The starting design is an antibody Fv directed at a polymerase beta nucleotidyltransferase domain-containing protein from Acetomicrobium.

Starting design: VH: EVQLVESGGGLVQPGGSLRLSCAASGFTFSKYIMNWVRQAPGKGLEWVGQINPLPKYPTTHYAESVKGRFTISRDDSKNSLYLQMNSLKTEDTAVYYCARLRPPDLSFDYWGQGTTVTVSS VL: DIVMTQTPLSLSVTPGQPASISCKSSQSLLDEKGKTLLNWVLQKPGQSPQRLIYEASKRSSGVPDRFSGSGSGTDFTLKISRVEAEDVGVYYCMQTLRLPTFGQGTKLEIK

Target, possibly one domain of the protein: MDRREELRKTAERCVWVLKDKYKVKKVFLIGSLVTGFIHERSDIDLVVEGLSSDLYIKALTDLWDLLPAGVELNLIPYEDAFESLKEETLKEGELIYG

This is the structural model for those sequences.
Amino acid sequence: MDRREELRKTAERCVWVLKDKYKVKKVFLIGSLVTGFIHERSDIDLVVEGLSSDLYIKALTDLWDLLPAGVELNLIPYEDAFESLKEETLKEGELIYG
Amino acid sequence: EVQLVESGGGLVQPGGSLRLSCAASGFTFSKYIMNWVRQAPGKGLEWVGQINPLPKYPTTHYAESVKGRFTISRDDSKNSLYLQMNSLKTEDTAVYYCARLRPPDLSFDYWGQGTTVTVSS
Amino acid sequence: DIVMTQTPLSLSVTPGQPASISCKSSQSLLDEKGKTLLNWVLQKPGQSPQRLIYEASKRSSGVPDRFSGSGSGTDFTLKISRVEAEDVGVYYCMQTLRLPTFGQGTKLEIK
């Protein structure tokens, strides 16, 4: 199984938790998993719409439990993102839930 | 082995600014959510805010009492946590602690020794 | 925000006698993994806070077994079976299910 496919399966598991436990509205995948080039230390970058700010740490901690060794997660609340990241997400991101 | 050492406290007049630092050692700082907690003289503990460990897209959260006036930042290359305090009020007078959040149990497992901020005319 | 309410706010105990501190939360602290995100923190005189109990009932390393935490949902208790002079300080409950909040603290003194 190649590295990209492994990381995407991990991202899908993260999305399931966000959907099922945290009832989020949308999840976008951004960054290198969308743009094509994967190396040994690639991140999973998720932009999530509808995650309550007071649940962010609990959600992040739950998702950390799903990560293989050496994989980093960036969980970015859409509502807290700068406008440039919001525009990039809507323009170039892959909507994977919502 | 884990150590957190706060610094930068002092006397400042109302409306002034002050920057606190927390030096971390003995753990992989870049993987931890870090928190500031304060304690006014003779009072209880009050959470001030937190910063996630996301190097590309840092996210912070603040208590309502400090929102808009305080800014938390971190420099993972220096294993350091910062609190920039602006528009200080006398009610911001407190000992300020940094604390590490432990992910498996979501507890504050290590606390620094604190640094004292006095906001007074 | 989750409100944490401690009783009593002050407690004076004869050495060797038991002590009990109550903490109530405004909503359940049980997460979906079955963990209860309730912590007890002790601040001894002139010292910084230190973790005492986590996950409602688990003692931190070095904490004597005369300390025990119990409770679930919204009602929690910290018990000291035999109070010693070194136990003086202020005990706080706190939660991390949401943005952290602390109880008002319970000051324990020796009479």

Numbering is sequential along each chain; binder residues carry VH or VL, and unprefixed residues are the target's. All structures and effects here are computed, not measured experimentally.

CDR-H2 lies against the target's strands around Asp45, Asn74 and Ile76. CDR-H1 and CDR-H3 cover the helical surface bearing Ile57, Thr61 and Trp64, while VL meets a charged patch around Asp54 and Lys58. Each candidate is built on, and compared with, the best design so far, called the parent sequence.

Predicted binding under VH N52Y is impaired. VH Asn52 hydrogen-bonds to Tyr56, and a bulky ring may not fit where that small amide sits. The candidate has no reliable pose to confirm this.

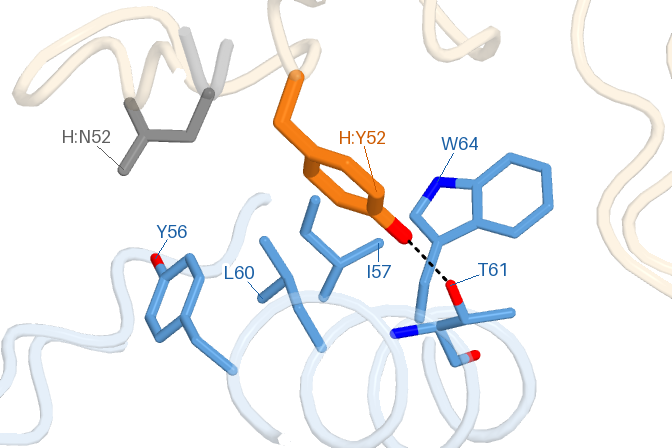
VH N52Y near target Tyr56, Leu60 and Trp64, with the old side chain gray, the new one orange and target residues blue. Each close-up shows one of several predicted models, with close polar atoms joined by dashes; the text counts only contacts that most of the models share.

Applied together, VH Q50G + VL D31T + VL R98M are predicted to be detrimental. In the parent sequence, VH Gln50 rests against Ile57, VL Asp31 pairs with Lys58, and VL Arg98 pairs with Asp54. Removing those charges is a plausible cost, but the new complex is uncertain and no single substitution can be blamed.

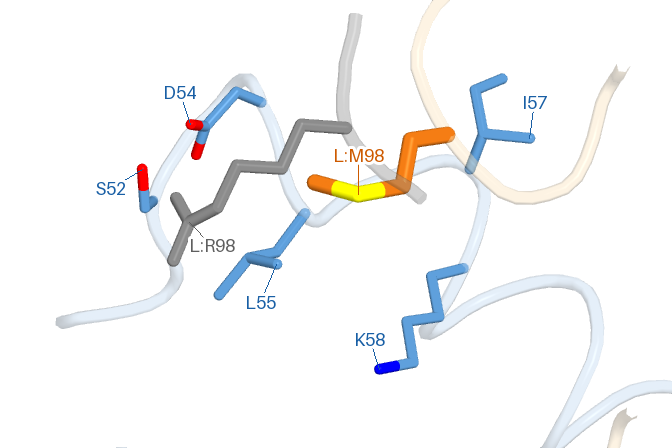
VL R98M with target Asp54, Leu55 and Lys58.

VH P55K gives a predicted affinity that is improved. The proline only grazes Asn74, whereas the lysine forms a salt bridge with Glu72. VH Lys56 also gains contact with Asn74 and VL Leu97 with Lys58, although VH Ile33 loses Leu60. A flexible, positive side chain seems to suit these acidic strands, and the substitution is carried forward.

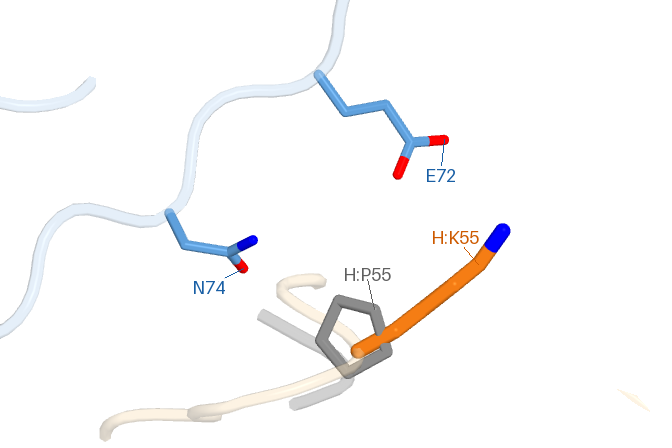
VH P55K with target Glu72 and Asn74.

As for VL E32D, it weakens the computed affinity. The shorter acid stays against Lys21 and adds a salt bridge to it, but also sits near Asp62. That repulsion, along with VH Lys56 losing Asn74, may outweigh the new pairing.

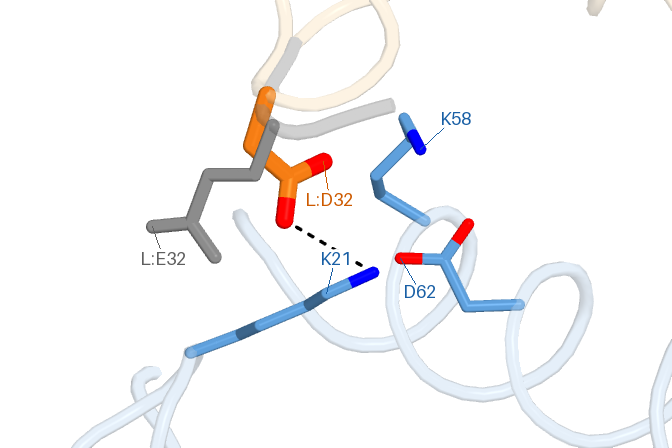
VL E32D with target Lys21, Lys58 and Asp62.

Under VL L97Q, modelled binding is severely impaired. The leucine lies against Lys58, whose long hydrocarbon stem can make a good partner for a nonpolar group. Glutamine may serve less well, though this candidate cannot be placed with confidence.

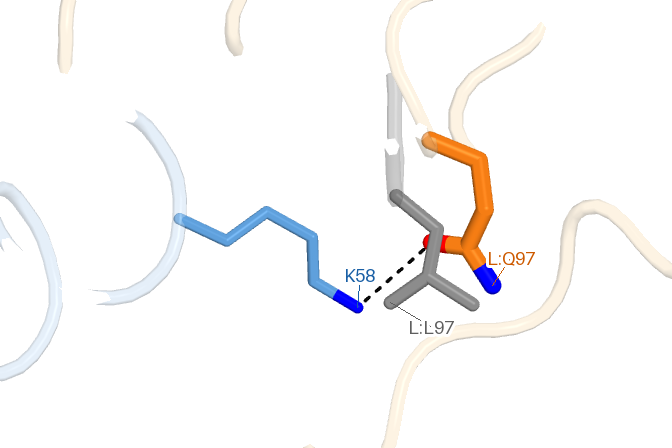
VL L97Q beside target Lys58.

VH L54Q is predicted to be highly beneficial. Leucine simply leans on Asn74; glutamine keeps that contact, touches Leu75, and hydrogen-bonds to Tyr56 and the Leu75 backbone. VH Asn52 also gains contact with Leu60. An amide both donates and accepts hydrogen bonds, which probably lets it satisfy polar groups where helix meets strand. The substitution joins the parent sequence.

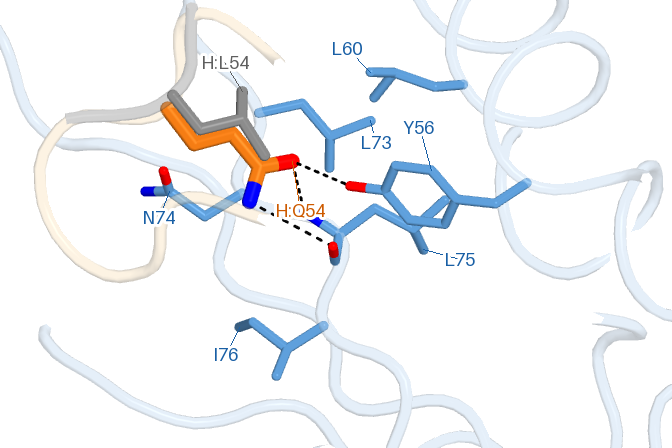
VH L54Q with target Tyr56, Asn74 and Leu75.

VH I33V + VH N52H + VL D31G gives an expected affinity that is badly compromised. The original residues hold the helix: VH Ile33 at Ile57 and Trp64, VH Asn52 at Tyr56 and Leu60, and VL Asp31 at Lys58. No dependable pose emerges, so disruption of the Tyr56 hydrogen bond or the Lys58 salt bridge is only a possible explanation.

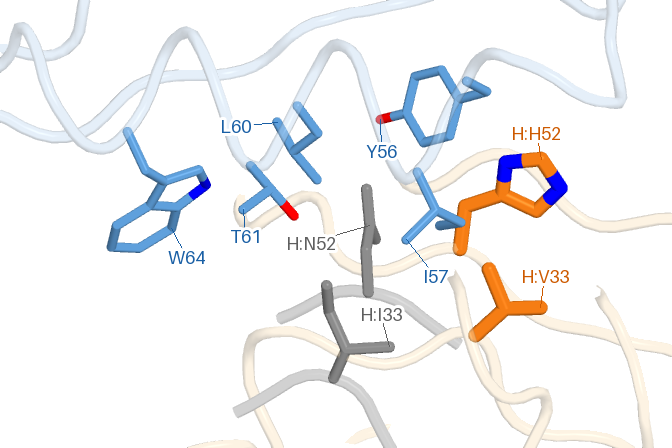
VH N52H and VH I33V with target Tyr56, Ile57, Leu60 and Trp64.

VL L99Q greatly weakens predicted affinity. Both residues touch Asp54 and make the same backbone-to-backbone hydrogen bond, so local contacts do not explain the drop. The cost may be indirect: VH Asn52 loses Leu60, VL Leu97 loses Lys58, and VH Lys56 loses its salt bridge to Asp43.

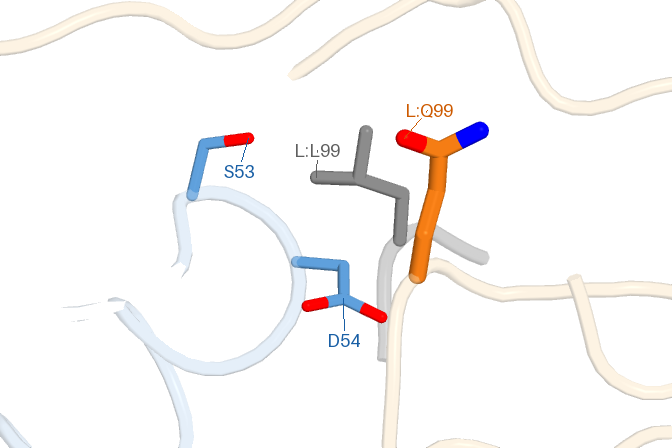
VL L99Q with target Ser53 and Asp54.

With VH T59K + VH P103A + VL L37F, computed binding is improved. VH Lys59 keeps the threonine's contacts with Tyr56 and Pro77 and adds a salt bridge to Asp80. VH Ala103 still meets Trp64, and VL Phe37 still meets Lys58. Some contacts lapse, including the pairing of VL Lys33 with Asp62. The Asp80 bridge is an attractive explanation, but nothing isolates it, and all three substitutions are carried forward.

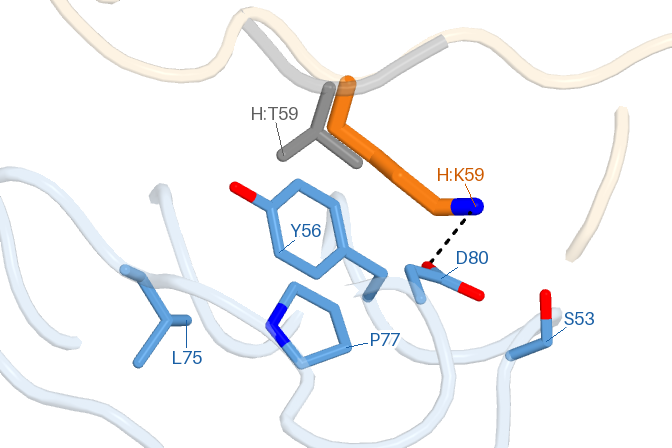
VH T59K with target Tyr56, Pro77 and Asp80.

Applied to this new parent sequence, VL E32D is predicted to be about neutral. Aspartate again adds a salt bridge to Lys21. Elsewhere, VL Lys33 pairs with Asp65 while VL Asp31 comes near the like-charged Asp62, so attraction and repulsion may cancel. Glutamate stays.

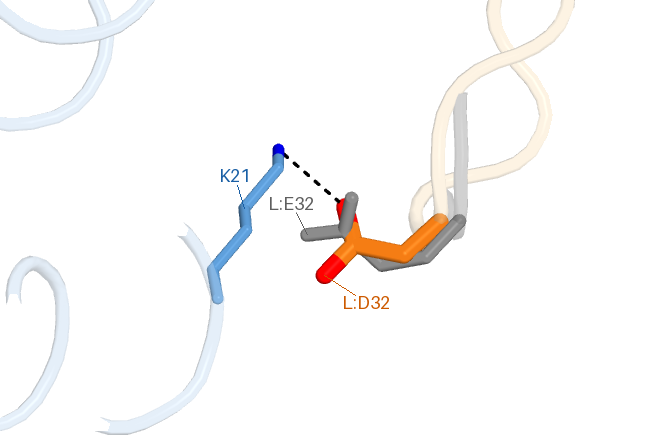
VL E32D beside target Lys21.

VH Q54L + VH Y57F + VH L106K gives a modelled affinity that is sharply reduced. Reverting VH Gln54 removes the amide that bonds to Tyr56 and Leu75, probably a real cost given the earlier single substitution. VH Tyr57, against Ile76 and Leu85, loses its hydroxyl, and replacing VH Leu106 could put a positive charge beside Lys58. The resulting pose is unreliable, and the effects cannot be separated.

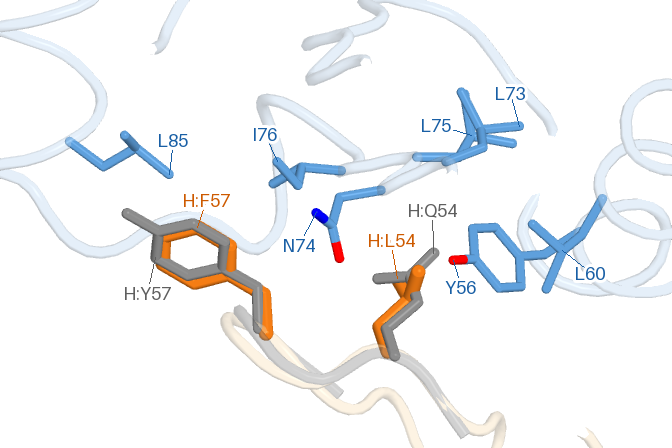
VH Q54L and VH Y57F with target Tyr56, Leu75, Ile76 and Leu85.

VH K31A + VH K56N + VL R98A strongly weakens expected affinity. VH Lys31 only brushes Trp64, but VH Lys56 pairs with Asp45 and VL Arg98 with Asp54. Removing salt bridges from both chains could explain the result, though there is no trustworthy structure to inspect.

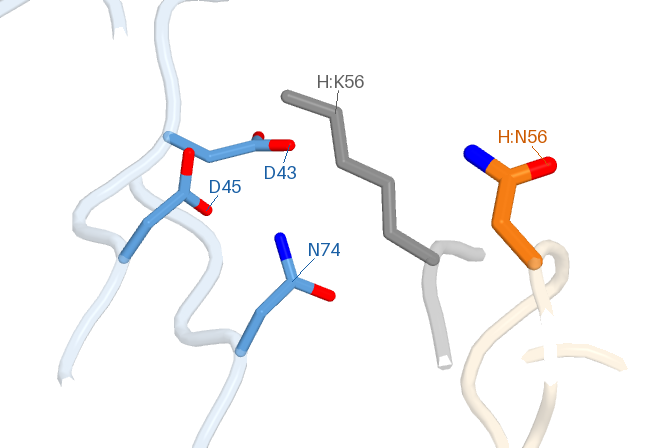
VH K56N laid onto the earlier design's pose, with target Asp43, Asp45 and Asn74.

Predicted binding under VL R98L is impaired. Leucine preserves the arginine's contact with Asp54 and Leu55 but cannot form its salt bridge, and VL Leu97 loses Lys58. New hydrogen bonds from VH to Asn74 and Ser53 do not make up the difference, suggesting that charge matters here beyond filling space.

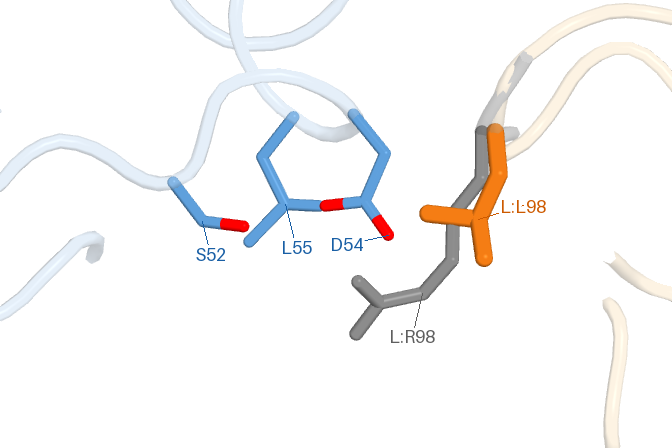
VL R98L with target Ser52, Asp54 and Leu55.

VH K55R + VL F37Y + VL L97Q is predicted to be detrimental. VH Lys55 by now only skims Glu72 and Asn74; arginine bridges to Asp43 and Glu72 but approaches the positive Arg41. VL Tyr37 stays against Lys58, while VL Gln97 trades nonpolar contact with that lysine for a hydrogen bond. The added polar contacts bring no net benefit. VL L97Q is a suspect given its earlier result, although repulsion from Arg41 may contribute.

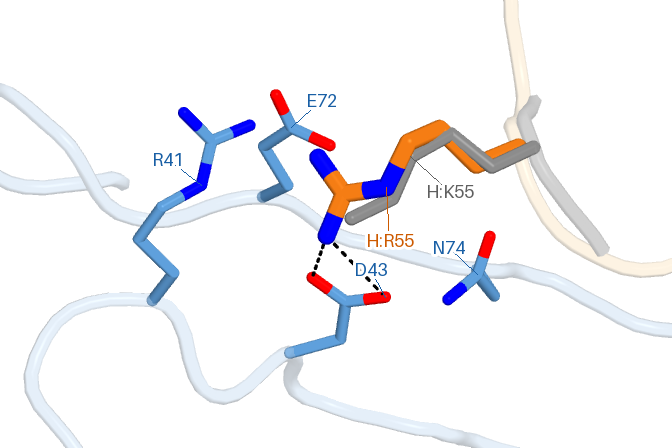
VH K55R with target Arg41, Asp43 and Glu72.

VL K58N gives a computed affinity that is essentially conserved. This CDR-L2 position makes no consistent target contact with either side chain, which probably explains the indifference. The parent sequence is retained.

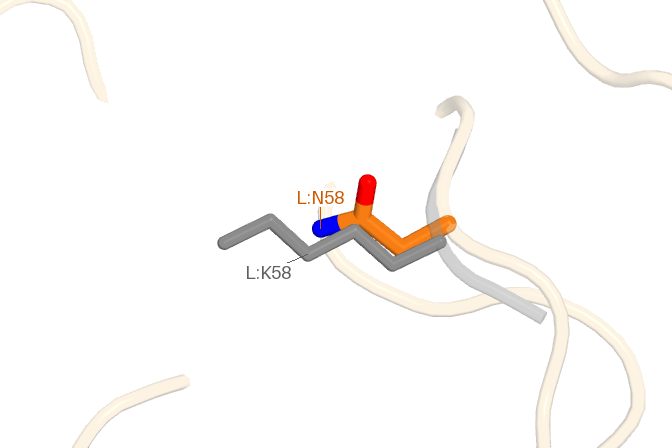
VL K58N, with no target residue close enough to draw.

VH I33V leaves predicted affinity about as it is. The smaller valine keeps Ile57 but no longer reaches Trp64. Meanwhile VH Lys56 gains a backbone hydrogen bond to Asn74, and VL Asp31 nears Asp62. These shifts appear to balance, and isoleucine stays.

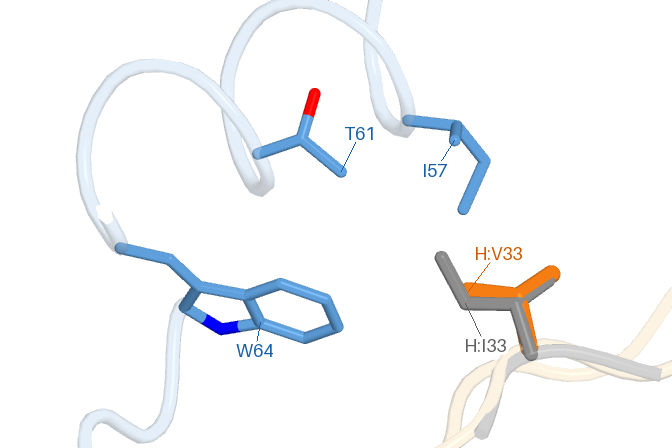
VH I33V with target Ile57, Thr61 and Trp64.

The best design overall carries VH L54Q + VH P55K + VH T59K + VH P103A + VL L37F. Its interface is confidently modelled, and it is predicted to bind far better than the start.

Final design: VH: EVQLVESGGGLVQPGGSLRLSCAASGFTFSKYIMNWVRQAPGKGLEWVGQINPQKKYPKTHYAESVKGRFTISRDDSKNSLYLQMNSLKTEDTAVYYCARLRAPDLSFDYWGQGTTVTVSS VL: DIVMTQTPLSLSVTPGQPASISCKSSQSLLDEKGKTFLNWVLQKPGQSPQRLIYEASKRSSGVPDRFSGSGSGTDFTLKISRVEAEDVGVYYCMQTLRLPTFGQGTKLEIK

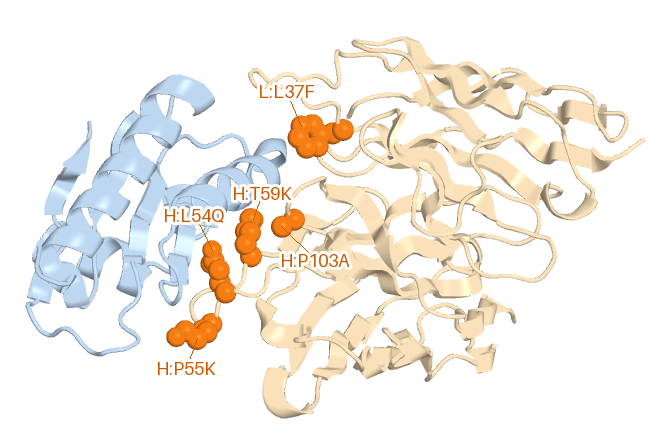
The final complex, with the target pale blue, the binder pale orange and side chains that differ from the start as orange spheres.

Along the target's strands, the predictions favor a CDR-H2 rich in amides and positive charges. The clearest preference is VH Gln54, hydrogen-bonding to Tyr56 and the Leu75 backbone, with a compact VH Asn52 alongside. VH Lys56 and VH Lys59 pair with Asp45 and Asp80, though neither is tested alone. Lysine is preferred over proline at VH position 55, even though its Glu72 bridge does not persist.

On the helix, they favor nonpolar cover for Ile57 and Trp64, with isoleucine or valine at VH position 33. They also favor a positive VL Arg98 against Asp54, and leucines at VL positions 97 and 99. Target Lys58 ends up surrounded by nonpolar side chains, with VL Asp31 answering its charge.

The changes to avoid, by these predictions, are a bulky ring at VH position 52, glutamine in place of those VL leucines, and loss of the Asp54 salt bridge. Like charges near Asp62 or Arg41 also deserve caution, since an extra salt bridge does not by itself ensure better predicted binding.